The target is an acyl-ACP thioesterase from Cyclobacteriaceae: MPINQPFQYSKEFEVLSFQVDPKGNLRWASLGDLLQEVAWKHADSRDFGQALFDKGLVWVLSRFHIEVKKMPRWGDKIRVETAGRGVSKLFALREFSVSDASGNQLAWAMSAWLLLDINSKRPQRPAAVLPSELFDPIADENIVPARVEIPLIQDHHTRIKVLPSDLDMNNHVNNVSYIRWIEDVALSNEFSMSSLRINYLAEALCGEAIDIAATKVGNQTFISGMHEGKGIFAAAIE

The starting binder is a nanobody, numbered sequentially along its chain: QVQLQESGGGLVQAGGSLRLSCAASGNINSLFFMGWYRQAPGKEREFVAAIYLSGITKYADSVKGRFTISRDNAKNTVYLQMNSLKPEDTAVYYCASITRRYWGQGTQVTVSS

Computed backbone of the complex, before any changes:
Amino acid sequence: MPINQPFQYSKEFEVLSFQVDPKGNLRWASLGDLLQEVAWKHADSRDFGQALFDKGLVWVLSRFHIEVKKMPRWGDKIRVETAGRGVSKLFALREFSVSDASGNQLAWAMSAWLLLDINSKRPQRPAAVLPSELFDPIADENIVPARVEIPLIQDHHTRIKVLPSDLDMNNHVNNVSYIRWIEDVALSNEFSMSSLRINYLAEALCGEAIDIAATKVGNQTFISGMHEGKGIFAAAIE
Amino acid sequence: QVQLQESGGGLVQAGGSLRLSCAASGNINSLFFMGWYRQAPGKEREFVAAIYLSGITKYADSVKGRFTISRDNAKNTVYLQMNSLKPEDTAVYYCASITRRYWGQGTQVTVSS
């Protein structure tokens, strides 16, 4: 009856000086960078990367849920492990685990990815366009990261401008730049941050102004980013 | 490897309450996403409730408002408080490490009318 689902790919890292905050803890955006890099390397090693791109298909991160028990510090050696966890409707699921050199787990994440047609920008059903032998069984819908619903009333407002340093190699805002903005809101307002849930709703481009608002409800803080009335991201931290 | 040990099941009259416990031991590094499933005779196992390490929770619609999942991270224990029990809640309840698919042996809950 019990079935262990092992991780399928791993990389080791040392936490470097430019990845940490002033207290020497790994920044959330830096953690996001490491997770995405491991996901990319695993996908590429399985022809889910370049081969799909050659067919006009691309994976786009739609939802990310990250839980941190203890952030690693400058100089720590850590191991990031990842595995695909099946498909639920349009979402391909990927789990991550971060552990220290002794094997103690430091952080965990679940991500939901969409497969897009590069030309039409429309999500594709992975089961319809990829060979069936490339998937685990249909995923339990309960492991899918939840949609984040932003409260109607929002309290802490700020505005940022998308800068060249926020962009990735495709001239769109890097997924981790959103995490950086969220962490800055948390630090500026002394909101605690041991978990992050983020929904990536639309792309942002260099030069665009993003209206960021935050509202604390109980133990959670909800953070939204808007550009000209269009939702760019929705997040919750706790 | 992780061992999950459920306790707290039993026989209770409709409208009553029970509290289930799930103690984890062994390689506890798989405890970020824990939960409860249940299986009635002749039916498929169904999701009941789940809790992340942070305390964020999820519930099946059939138990919202009646059941409360919680955890004590210092004791590596997850709890399910079941109130306003109904005969349809009768099942074997399994504790799980959801994405890693570690399961306990189950504990019987029987709700008499």
């Amino acid at each position: 009856m019990p079935i262990n689902q092992p991780f399928q790919y791993s990389k080791e890292f040392e936490v470097l000086s430019f990845q940490v905050d002033p207290k020497g803890n790994l920044r959330w955006a830096s953690l996001g960078d490491l997770l995405q890099e491991v996901a990319w390397k695993h996908a590429d090693s399985r022809d889910f990367g370049q081969a799909l791109f050659d067919k006009g298909l691309v994976w786009v991160l739609s939802r990310f849920h990250i839980e941190v028990k203890k952030m690693p510090r400058w100089g720590d050696k850590i191991r990031v492990e990842t595995a695909g966890r099946g498909v639920s409707k349009l979402f391909a699921l990927r789990e991550f685990s971060v552990s220290d050199a002794s094997g103690n787990q430091l952080a965990w994440a679940m991500s939901a990815w969409l497969l897009l047609d590069i030309n039409s920008k429309r999500p594709q059903r992975p089961a319809a366009v990829l060979p069936s032998e490339l998937f685990d069984p249909i995923a339990d819908e309960n492991i899918v990261p939840a949609r984040v619903e932003i409260p109607l009333i929002q309290d802490h407002h700020t505005r940022i401008k998308v800068l060249p340093s926020d962009l990735d190699m495709n001239n769109h805002v890097n997924n981790v730049s959103y995490i950086r903005w969220i962490e800055d809101v948390a630090l500026s307002n002394e909101f605690s941050m041991s978990s992050l849930r983020i929904n990536y709703l639309a792309e942002a481009l260099c030069g665009e102004a993003i209206d960021i608002a935050a509202t604390k409800v109980g133990n959670q803080t909800f953070i939204s980013g808007m550009h000209e009335g269009k939702g760019i991201f929705a997040a919750a931290i706790e | 490897q992780v061992q999950l040990q459920e306790s707290g099941g039993g026989l209770v009259q409709a409208g009553g309450s029970l509290r289930l416990s799930c103690a984890a031991s062994g390689n506890i590094n798989s405890l970020f996403f824990m939960g409860w499933y249940r299986q009635a005779p002749g039916k498929e196992r169904e999701f009941v409730a789940a809790i992340y390490l942070s305390g964020i929770t999820k519930y099946a619609d059939s138990v919202k408002g009646r059941f409360t999942i919680s955890r004590d991270n210092a004791k590596n224990t997850v709890y399910l408080q079941m109130n306003s029990l109904k005969p349809e809640d009768t099942a074997v309840y399994y504790c799980a490490s959801i994405t890693r698919r570690y399961w306990g042996q189950g504990t019987q809950v029987t709700v008499s009318s």

All the structures described here, and every gain, loss or tie in binding, came from computation and were not measured.

## Trial 1: F32Y/R100Y/R101H

The combination F32Y/R100Y/R101H gave a large predicted loss against the starting design. In the original binder, Phe32 of CDR1 lay against the target's Glu67, Lys69, Gln105, Ala107 and Trp108. In CDR3, Arg100 hydrogen-bonded to the target's Asn4 and Gln5, and Arg101 rested against Gln5. The edited nanobody could not be placed reliably on the target, so there were no new contacts to compare and no way to blame a single edit.

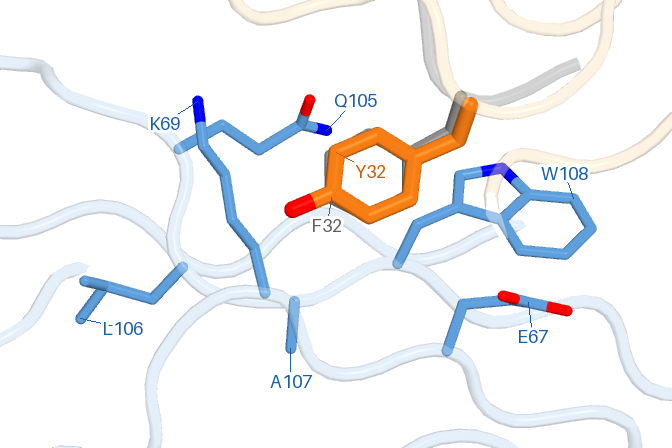
F32Y near the target's Glu67, Lys69, Gln105 and Trp108, with the old side chain in gray, the new one in orange and target residues in blue. Throughout, dashed lines are the polar contacts of just the one model drawn; the text goes by what most predictions agree on, which may be fewer bonds.

## Trial 2: L53W

With L53W in CDR2, the nanobody was expected to be a stronger binder. Leucine and tryptophan both lay against the target's Lys69, so the partner stayed the same. A lysine has a long hydrocarbon stem beneath its charged tip, and the broad indole ring may have covered it better than leucine did. This design became the current lead.

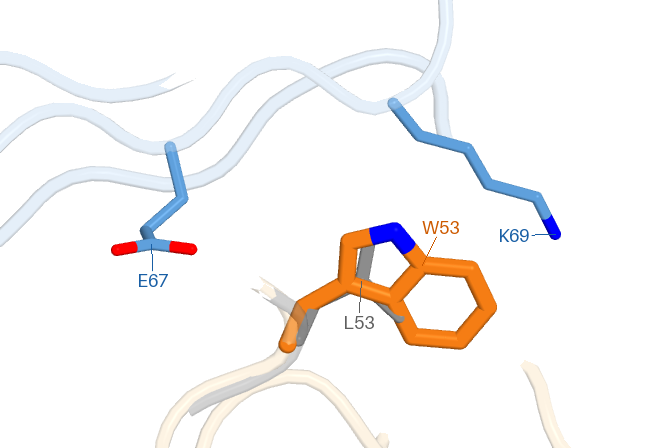
L53W beside the target's Glu67 and Lys69.

## Trial 3: F33H

F33H, in CDR1, brought a predicted loss. The binder's Phe33 had touched two hydrophobic target residues, Trp108 and Ile143. Histidine stayed against Trp108 and added a hydrogen bond to it, but no longer reached Ile143. The binder's Arg100 also lost contact with the target's Phe7. A smaller, more polar ring probably suited this greasy spot less well, even with the extra bond.

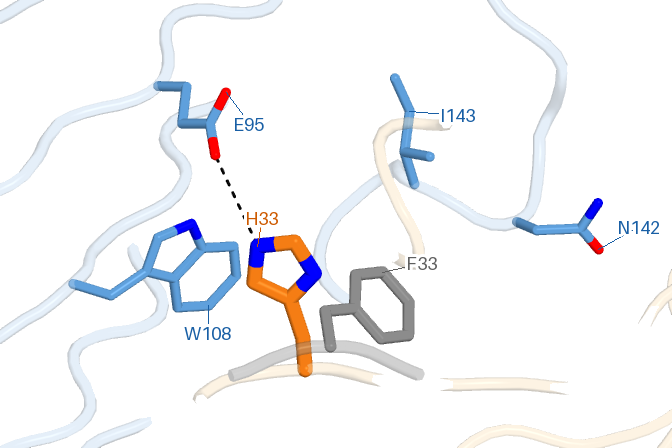
F33H among the target's Glu95, Trp108, Asn142 and Ile143.

## Trial 4: N29S

Predicted binding was essentially unchanged by N29S. Asn29, in CDR1, had hydrogen-bonded to the backbone of the target's Gly103 and leaned on Gln105. The shorter serine only grazed the target's Lys69, Asn104 and Gln105, while the binder's Arg100 picked up a backbone hydrogen bond with the target's Gln5. Either the asparagine's contacts were worth little or the changes balanced out. The edit was not kept.

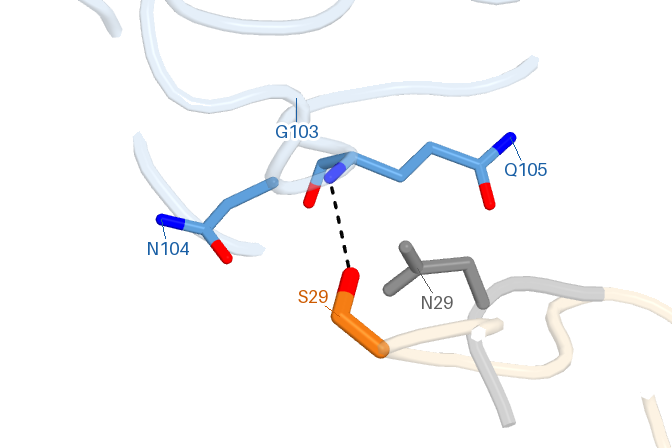
N29S next to the target's Gly103, Asn104 and Gln105.

## Trial 5: S54H/T99E/Y102W

S54H/T99E/Y102W was expected to make a much weaker binder, and it yielded no trustworthy model of the complex. In the current lead, Ser54 of CDR2 hydrogen-bonded to the target's Glu67 through both backbone and side chain. Thr99 of CDR3 bonded to the target's Glu95 and touched Ile143, while the binder's Tyr102 had no lasting partner. Two small hydroxyl residues facing glutamates were thus replaced at once, one of them by another acid. That may have been the trouble, although the edits could not be separated.

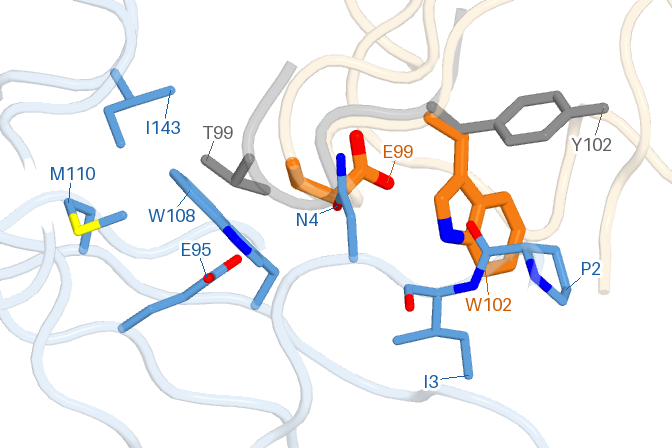
T99E and Y102W, with target residues including Asn4, Glu95, Trp108 and Ile143.

## Trial 6: N29T/I56G/Y102F

N29T/I56G/Y102F came out about level with the current lead in predicted binding. The binder's Thr29 gave up the bond to the target's Gly103, but stayed against Gln105 and bonded to it through its own backbone. Glycine at CDR2 position 56 lost isoleucine's contact with the target's Arg197. In CDR3, Phe102 settled against the target's Asn4, and Arg100 gained a backbone bond with the target's Gln5. These positions looked fairly tolerant, though gains could have masked losses. None of the edits was carried forward.

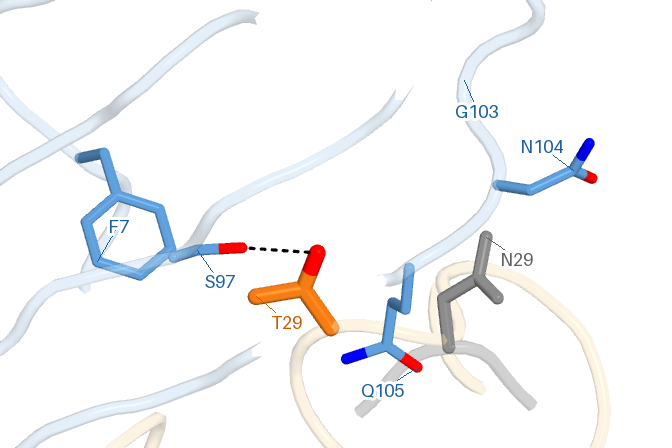
N29T near the target's Gly103, Asn104 and Gln105.

## Trial 7: S54D

On its own, S54D caused a large predicted loss. The binder's Ser54 had been hydrogen-bonded to the target's Glu67, and with aspartate there the model found no dependable binding position. Serine's hydroxyl can donate a hydrogen bond to a carboxylate, whereas a charged aspartate cannot and would repel it. The result suggested that this site needed a small donor, which could also have contributed to the loss in trial 5.

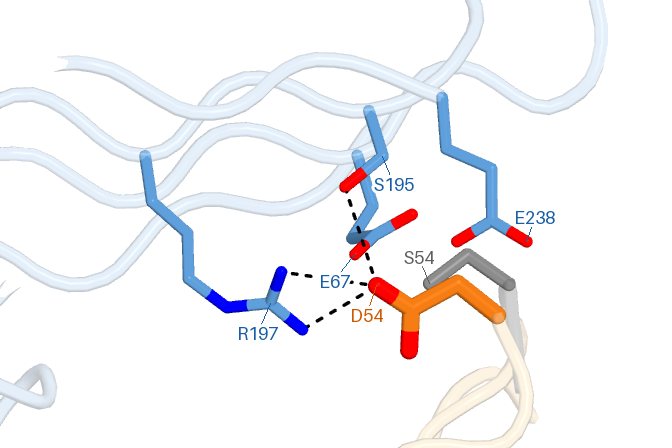
S54D with the target's Glu67, Ser195, Arg197 and Glu238.

## Trial 8: F33M/S54N/T99L

The nanobody carrying F33M/S54N/T99L was expected to bind far more weakly. The edits replaced the binder's Phe33 ring against the target's Trp108 and Ile143, its Ser54 hydroxyl at Glu67, and its Thr99 hydroxyl at Glu95. How the new residues sat was too uncertain to say. Asparagine can donate hydrogen bonds but is bulkier than serine, and leucine has no polar group to offer a glutamate. Either could have mattered, as could the methionine.

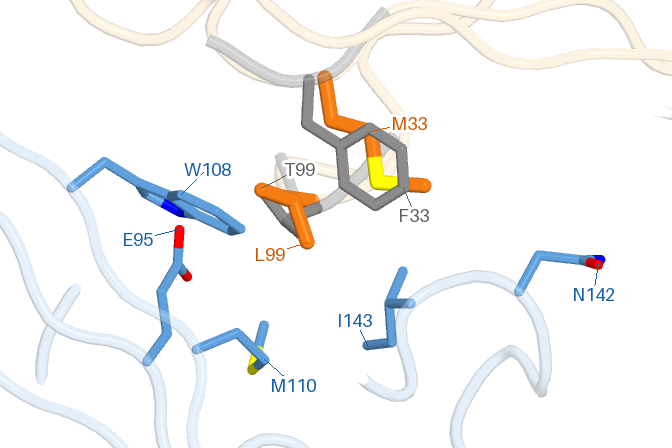
T99L and F33M near the target's Glu95, Trp108, Met110 and Ile143.

## Trial 9: F33Y

F33Y made no real difference to predicted binding and was left behind. Like phenylalanine, the binder's Tyr33 lay against the target's Trp108. It lost the contact with Ile143 but formed a hydrogen bond to the backbone of the target's Asn142. Histidine had also lost Ile143 and fared worse, so that contact alone could not explain both results. Tyrosine's larger ring or its different hydrogen bond may have made up the difference.

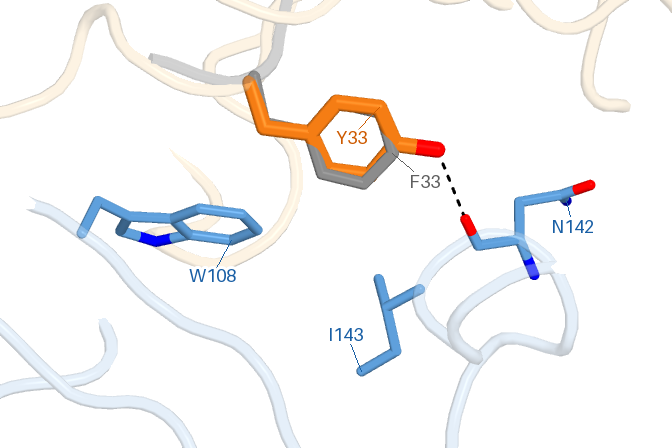
F33Y beside the target's Trp108, Asn142 and Ile143.

## Trial 10: S30R

A large predicted loss followed S30R in CDR1. Ser30 had only brushed the target's Gln105, whereas arginine lay against it and formed a salt bridge with the target's Glu81. Next door, the binder's Asn29 traded its hydrogen bond to the target's Gly103 for one to Asn104. These contacts looked favorable and did not explain the loss, a reminder that a new salt bridge does not guarantee a better design.

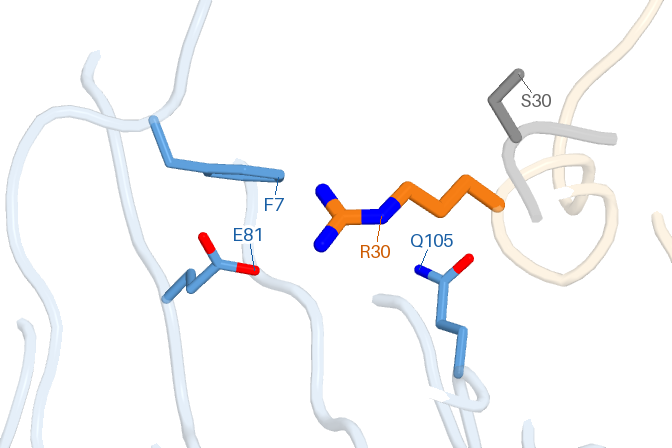
S30R with the target's Phe7, Glu81 and Gln105.

## Trial 11: I98L

I98L, in CDR3, produced a predicted gain. Isoleucine had made only glancing contact with the target's Asp140 and Ile143, but leucine sat firmly against Ile143. The binder's Arg100 also gained a backbone hydrogen bond with the target's Gln5, although that had happened in neutral trials too. Leucine branches one carbon farther from the backbone, which probably brought its methyl groups closer to this hydrophobic partner. The design with L53W/I98L became the current lead.

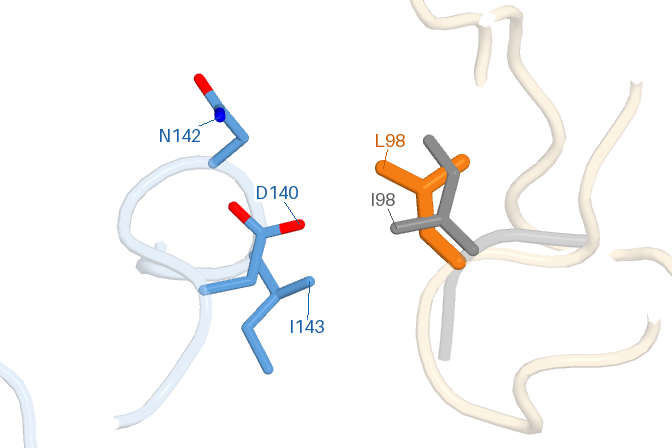
I98L near the target's Asp140, Asn142 and Ile143.

## Trial 12: N29S

Tried on the updated lead, N29S again left predicted binding about where it was. Here both asparagine and serine at binder position 29 simply rested against the target's Gln105. With the same contact from either small polar residue, there was apparently little to choose between them, and Asn29 stayed.

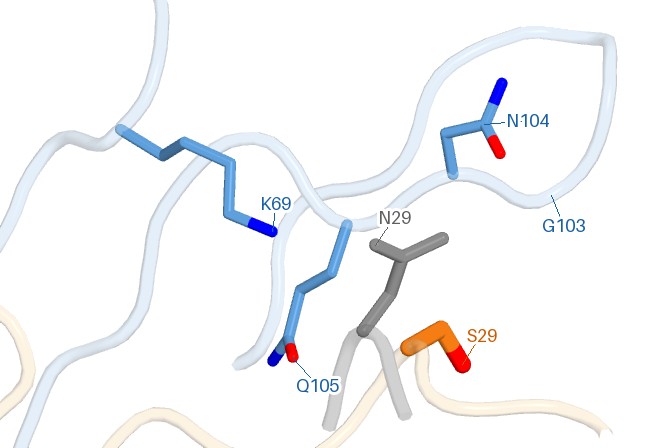
N29S with the target's Lys69, Gly103, Asn104 and Gln105.

## Trial 13: N29S/F33I/R100P

N29S/F33I/R100P was expected to give a stronger binder. Ser29 now touched the target's Asn104 as well as Gln105, hydrogen-bonded to the backbone of Gln105, and used its own backbone to bond to the target's Lys69. The binder's Ile33 kept both of phenylalanine's partners, Trp108 and Ile143. Pro100 rested against the target's Asn4, giving up arginine's contacts with Gln5 and Phe7 but also removing a positive charge from beside the target's Arg85.

Other binder residues adjusted. Ile28 gained a backbone bond to the target's Lys69, Phe32 reached Leu106, and Thr99 touched Trp108 instead of Met110. Lys58 lost a bond to the target's Val144, and Arg101 left Gln5.

Closer seating of CDR1, relief of charge repulsion and a stiffer CDR3 were all plausible contributors. Since N29S had been neutral alone, the gain probably needed at least one of the other edits. All three were carried into the current lead.

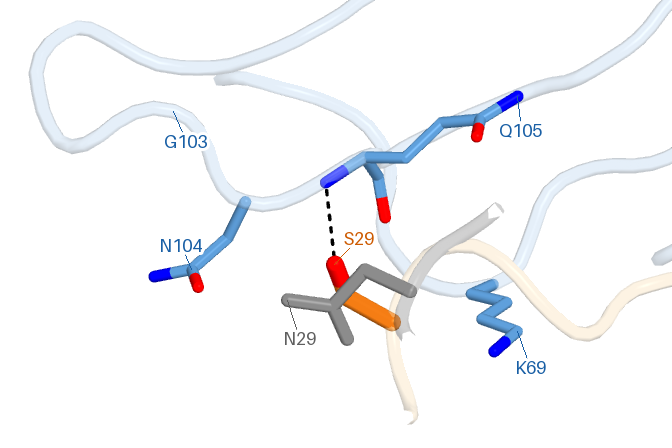
N29S shown against the target's Lys69, Gly103, Asn104 and Gln105.

## Trial 14: I33V/I56M/L98I

I33V/I56M/L98I led to a large predicted loss. The binder's shorter Val33 held on to the target's Trp108 but lost Ile143. Met56 touched the target's Arg197 as isoleucine had, and Ile98 kept Ile143 but lost Asp140. In CDR1, Ile28 lost its bond to the target's Lys69, and Ser29 lost its Asn104 contact and Gln105 bond. Reversing the helpful I98L edit while trimming position 33 may have loosened the fit around Ile143, though each edit's share was unknown.

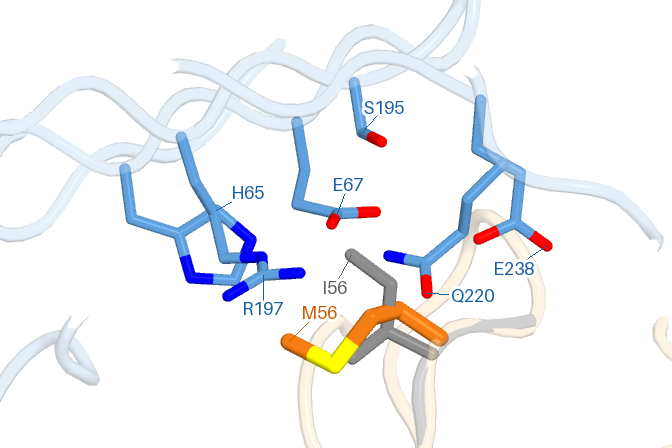
I56M among target residues including His65, Glu67, Arg197 and Glu238.

## Trial 15: Y52E/G55S/Y102I

With Y52E/G55S/Y102I, the design was expected to be a much weaker binder. Tyr52 of CDR2 had lain across the target's His65, Glu67 and Trp108. Glutamate lost those contacts and, despite a salt bridge with the target's Arg197, put a negative charge near Glu67. The binder's Ser55 lost glycine's faint contact with the target's Glu238, and Ile102 skimmed Asn4 just as tyrosine had. The binder's Ile28 and Ser29 also lost contacts. Swapping a well-seated ring for an acid beside another acid was the likeliest cause, but it was not tested alone.

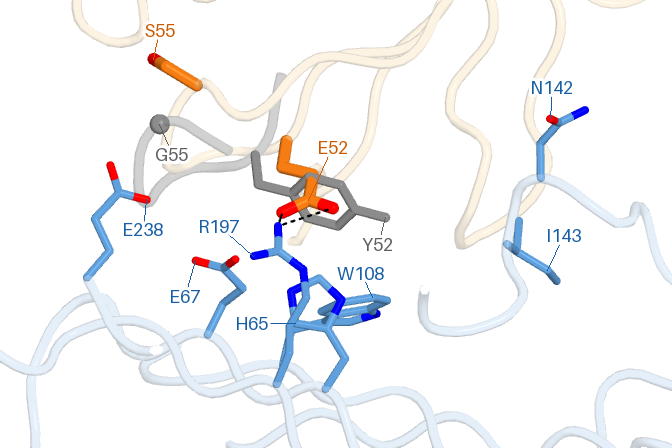
Y52E and G55S, with target residues including His65, Glu67, Trp108, Arg197 and Glu238.

## Trial 16: F32R

The single edit F32R brought a large predicted loss. The binder's Phe32 had nestled among the target's Glu67, Lys69, Gln105, Leu106, Ala107 and Trp108. Arginine kept only Trp108 of these, reaching instead to the target's Phe7 and forming a salt bridge with Glu95. The binder's Trp53 gained contact with Glu67, but Ile28 and Ser29 both lost their backbone bonds to Lys69, and Ser29 left Asn104. The compact, nonpolar ring seemed to anchor CDR1 in a way that a flexible, charged chain could not.

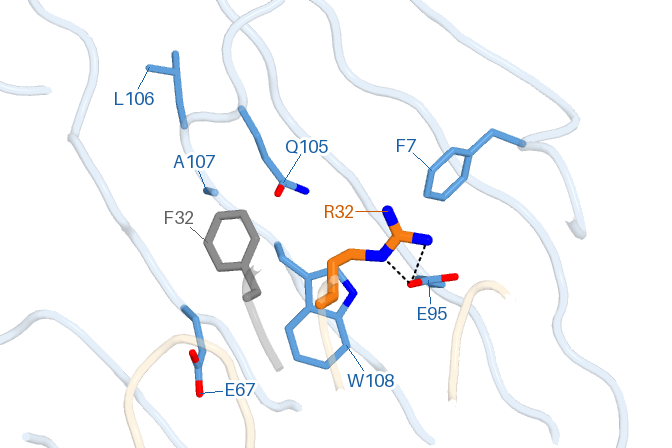
F32R among target residues including Phe7, Glu67, Glu95, Gln105 and Trp108.

## Trial 17: L31Q

L31Q, in CDR1, was expected to weaken binding. Leu31 had hydrogen-bonded through its backbone to the target's Lys69, whereas glutamine made no persistent contact. The binder's Ile28 also lost its bond to Lys69, and Ser29 lost its Asn104 contact and Gln105 bond. A new contact between the binder's Tyr102 and the target's Asn4 did not make up for this. Because glutamine has the same backbone, leucine's side chain probably mattered indirectly, by supporting the shape of the loop.

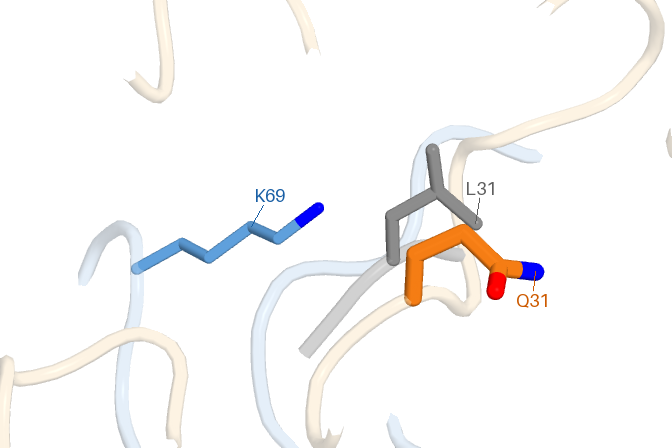
L31Q near the target's Lys69.

## The resulting design

The best design overall was the one from trial 13, which carried N29S/F33I/L53W/I98L/R100P. It showed a large predicted gain over the start, and its interface was modelled with confidence.

Its sequence was: QVQLQESGGGLVQAGGSLRLSCAASGNISSLFIMGWYRQAPGKEREFVAAIYWSGITKYADSVKGRFTISRDNAKNTVYLQMNSLKPEDTAVYYCASLTPRYWGQGTQVTVSS

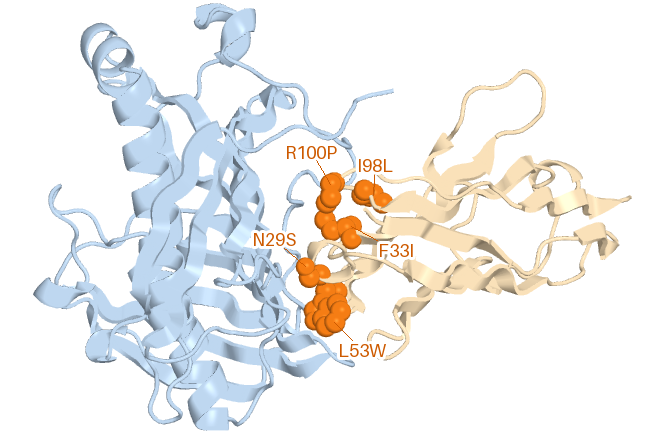
The whole final complex, with the target in pale blue, the binder in pale orange and the side chains that differ from the start as orange spheres.

## What this target wants from a binder

The predictions favored hydrophobic coverage of the target's Trp108 and Ile143. On the binder, that meant Phe32 as an anchor, Tyr52 against Trp108, leucine over isoleucine at 98, and a sizeable, mostly nonpolar residue at 33. Phenylalanine and tyrosine were interchangeable there, and isoleucine served in the best design.

Around the target's Lys69, they favored tryptophan at binder position 53 and a CDR1 shaped to offer backbone hydrogen bonds, with Leu31 retained and a small polar residue at 29. The target's Glu67 and Glu95 were paired with the small hydroxyl residues Ser54 and Thr99. Every design that changed either had a large predicted loss, though only S54D was tested alone. Proline at binder position 100 was favored as part of a combination. The framework's Tyr37, Phe47 and Trp103 also touched the target, but were never varied.

The predictions argued against acids near the target's Glu67, arginine at binder positions 30 and 32, glutamine at 31 and histidine at 33. All three edits that created a salt bridge of their own appeared in designs expected to bind much more weakly, so the safer course was to improve the nonpolar fit while preserving the existing hydrogen bonds.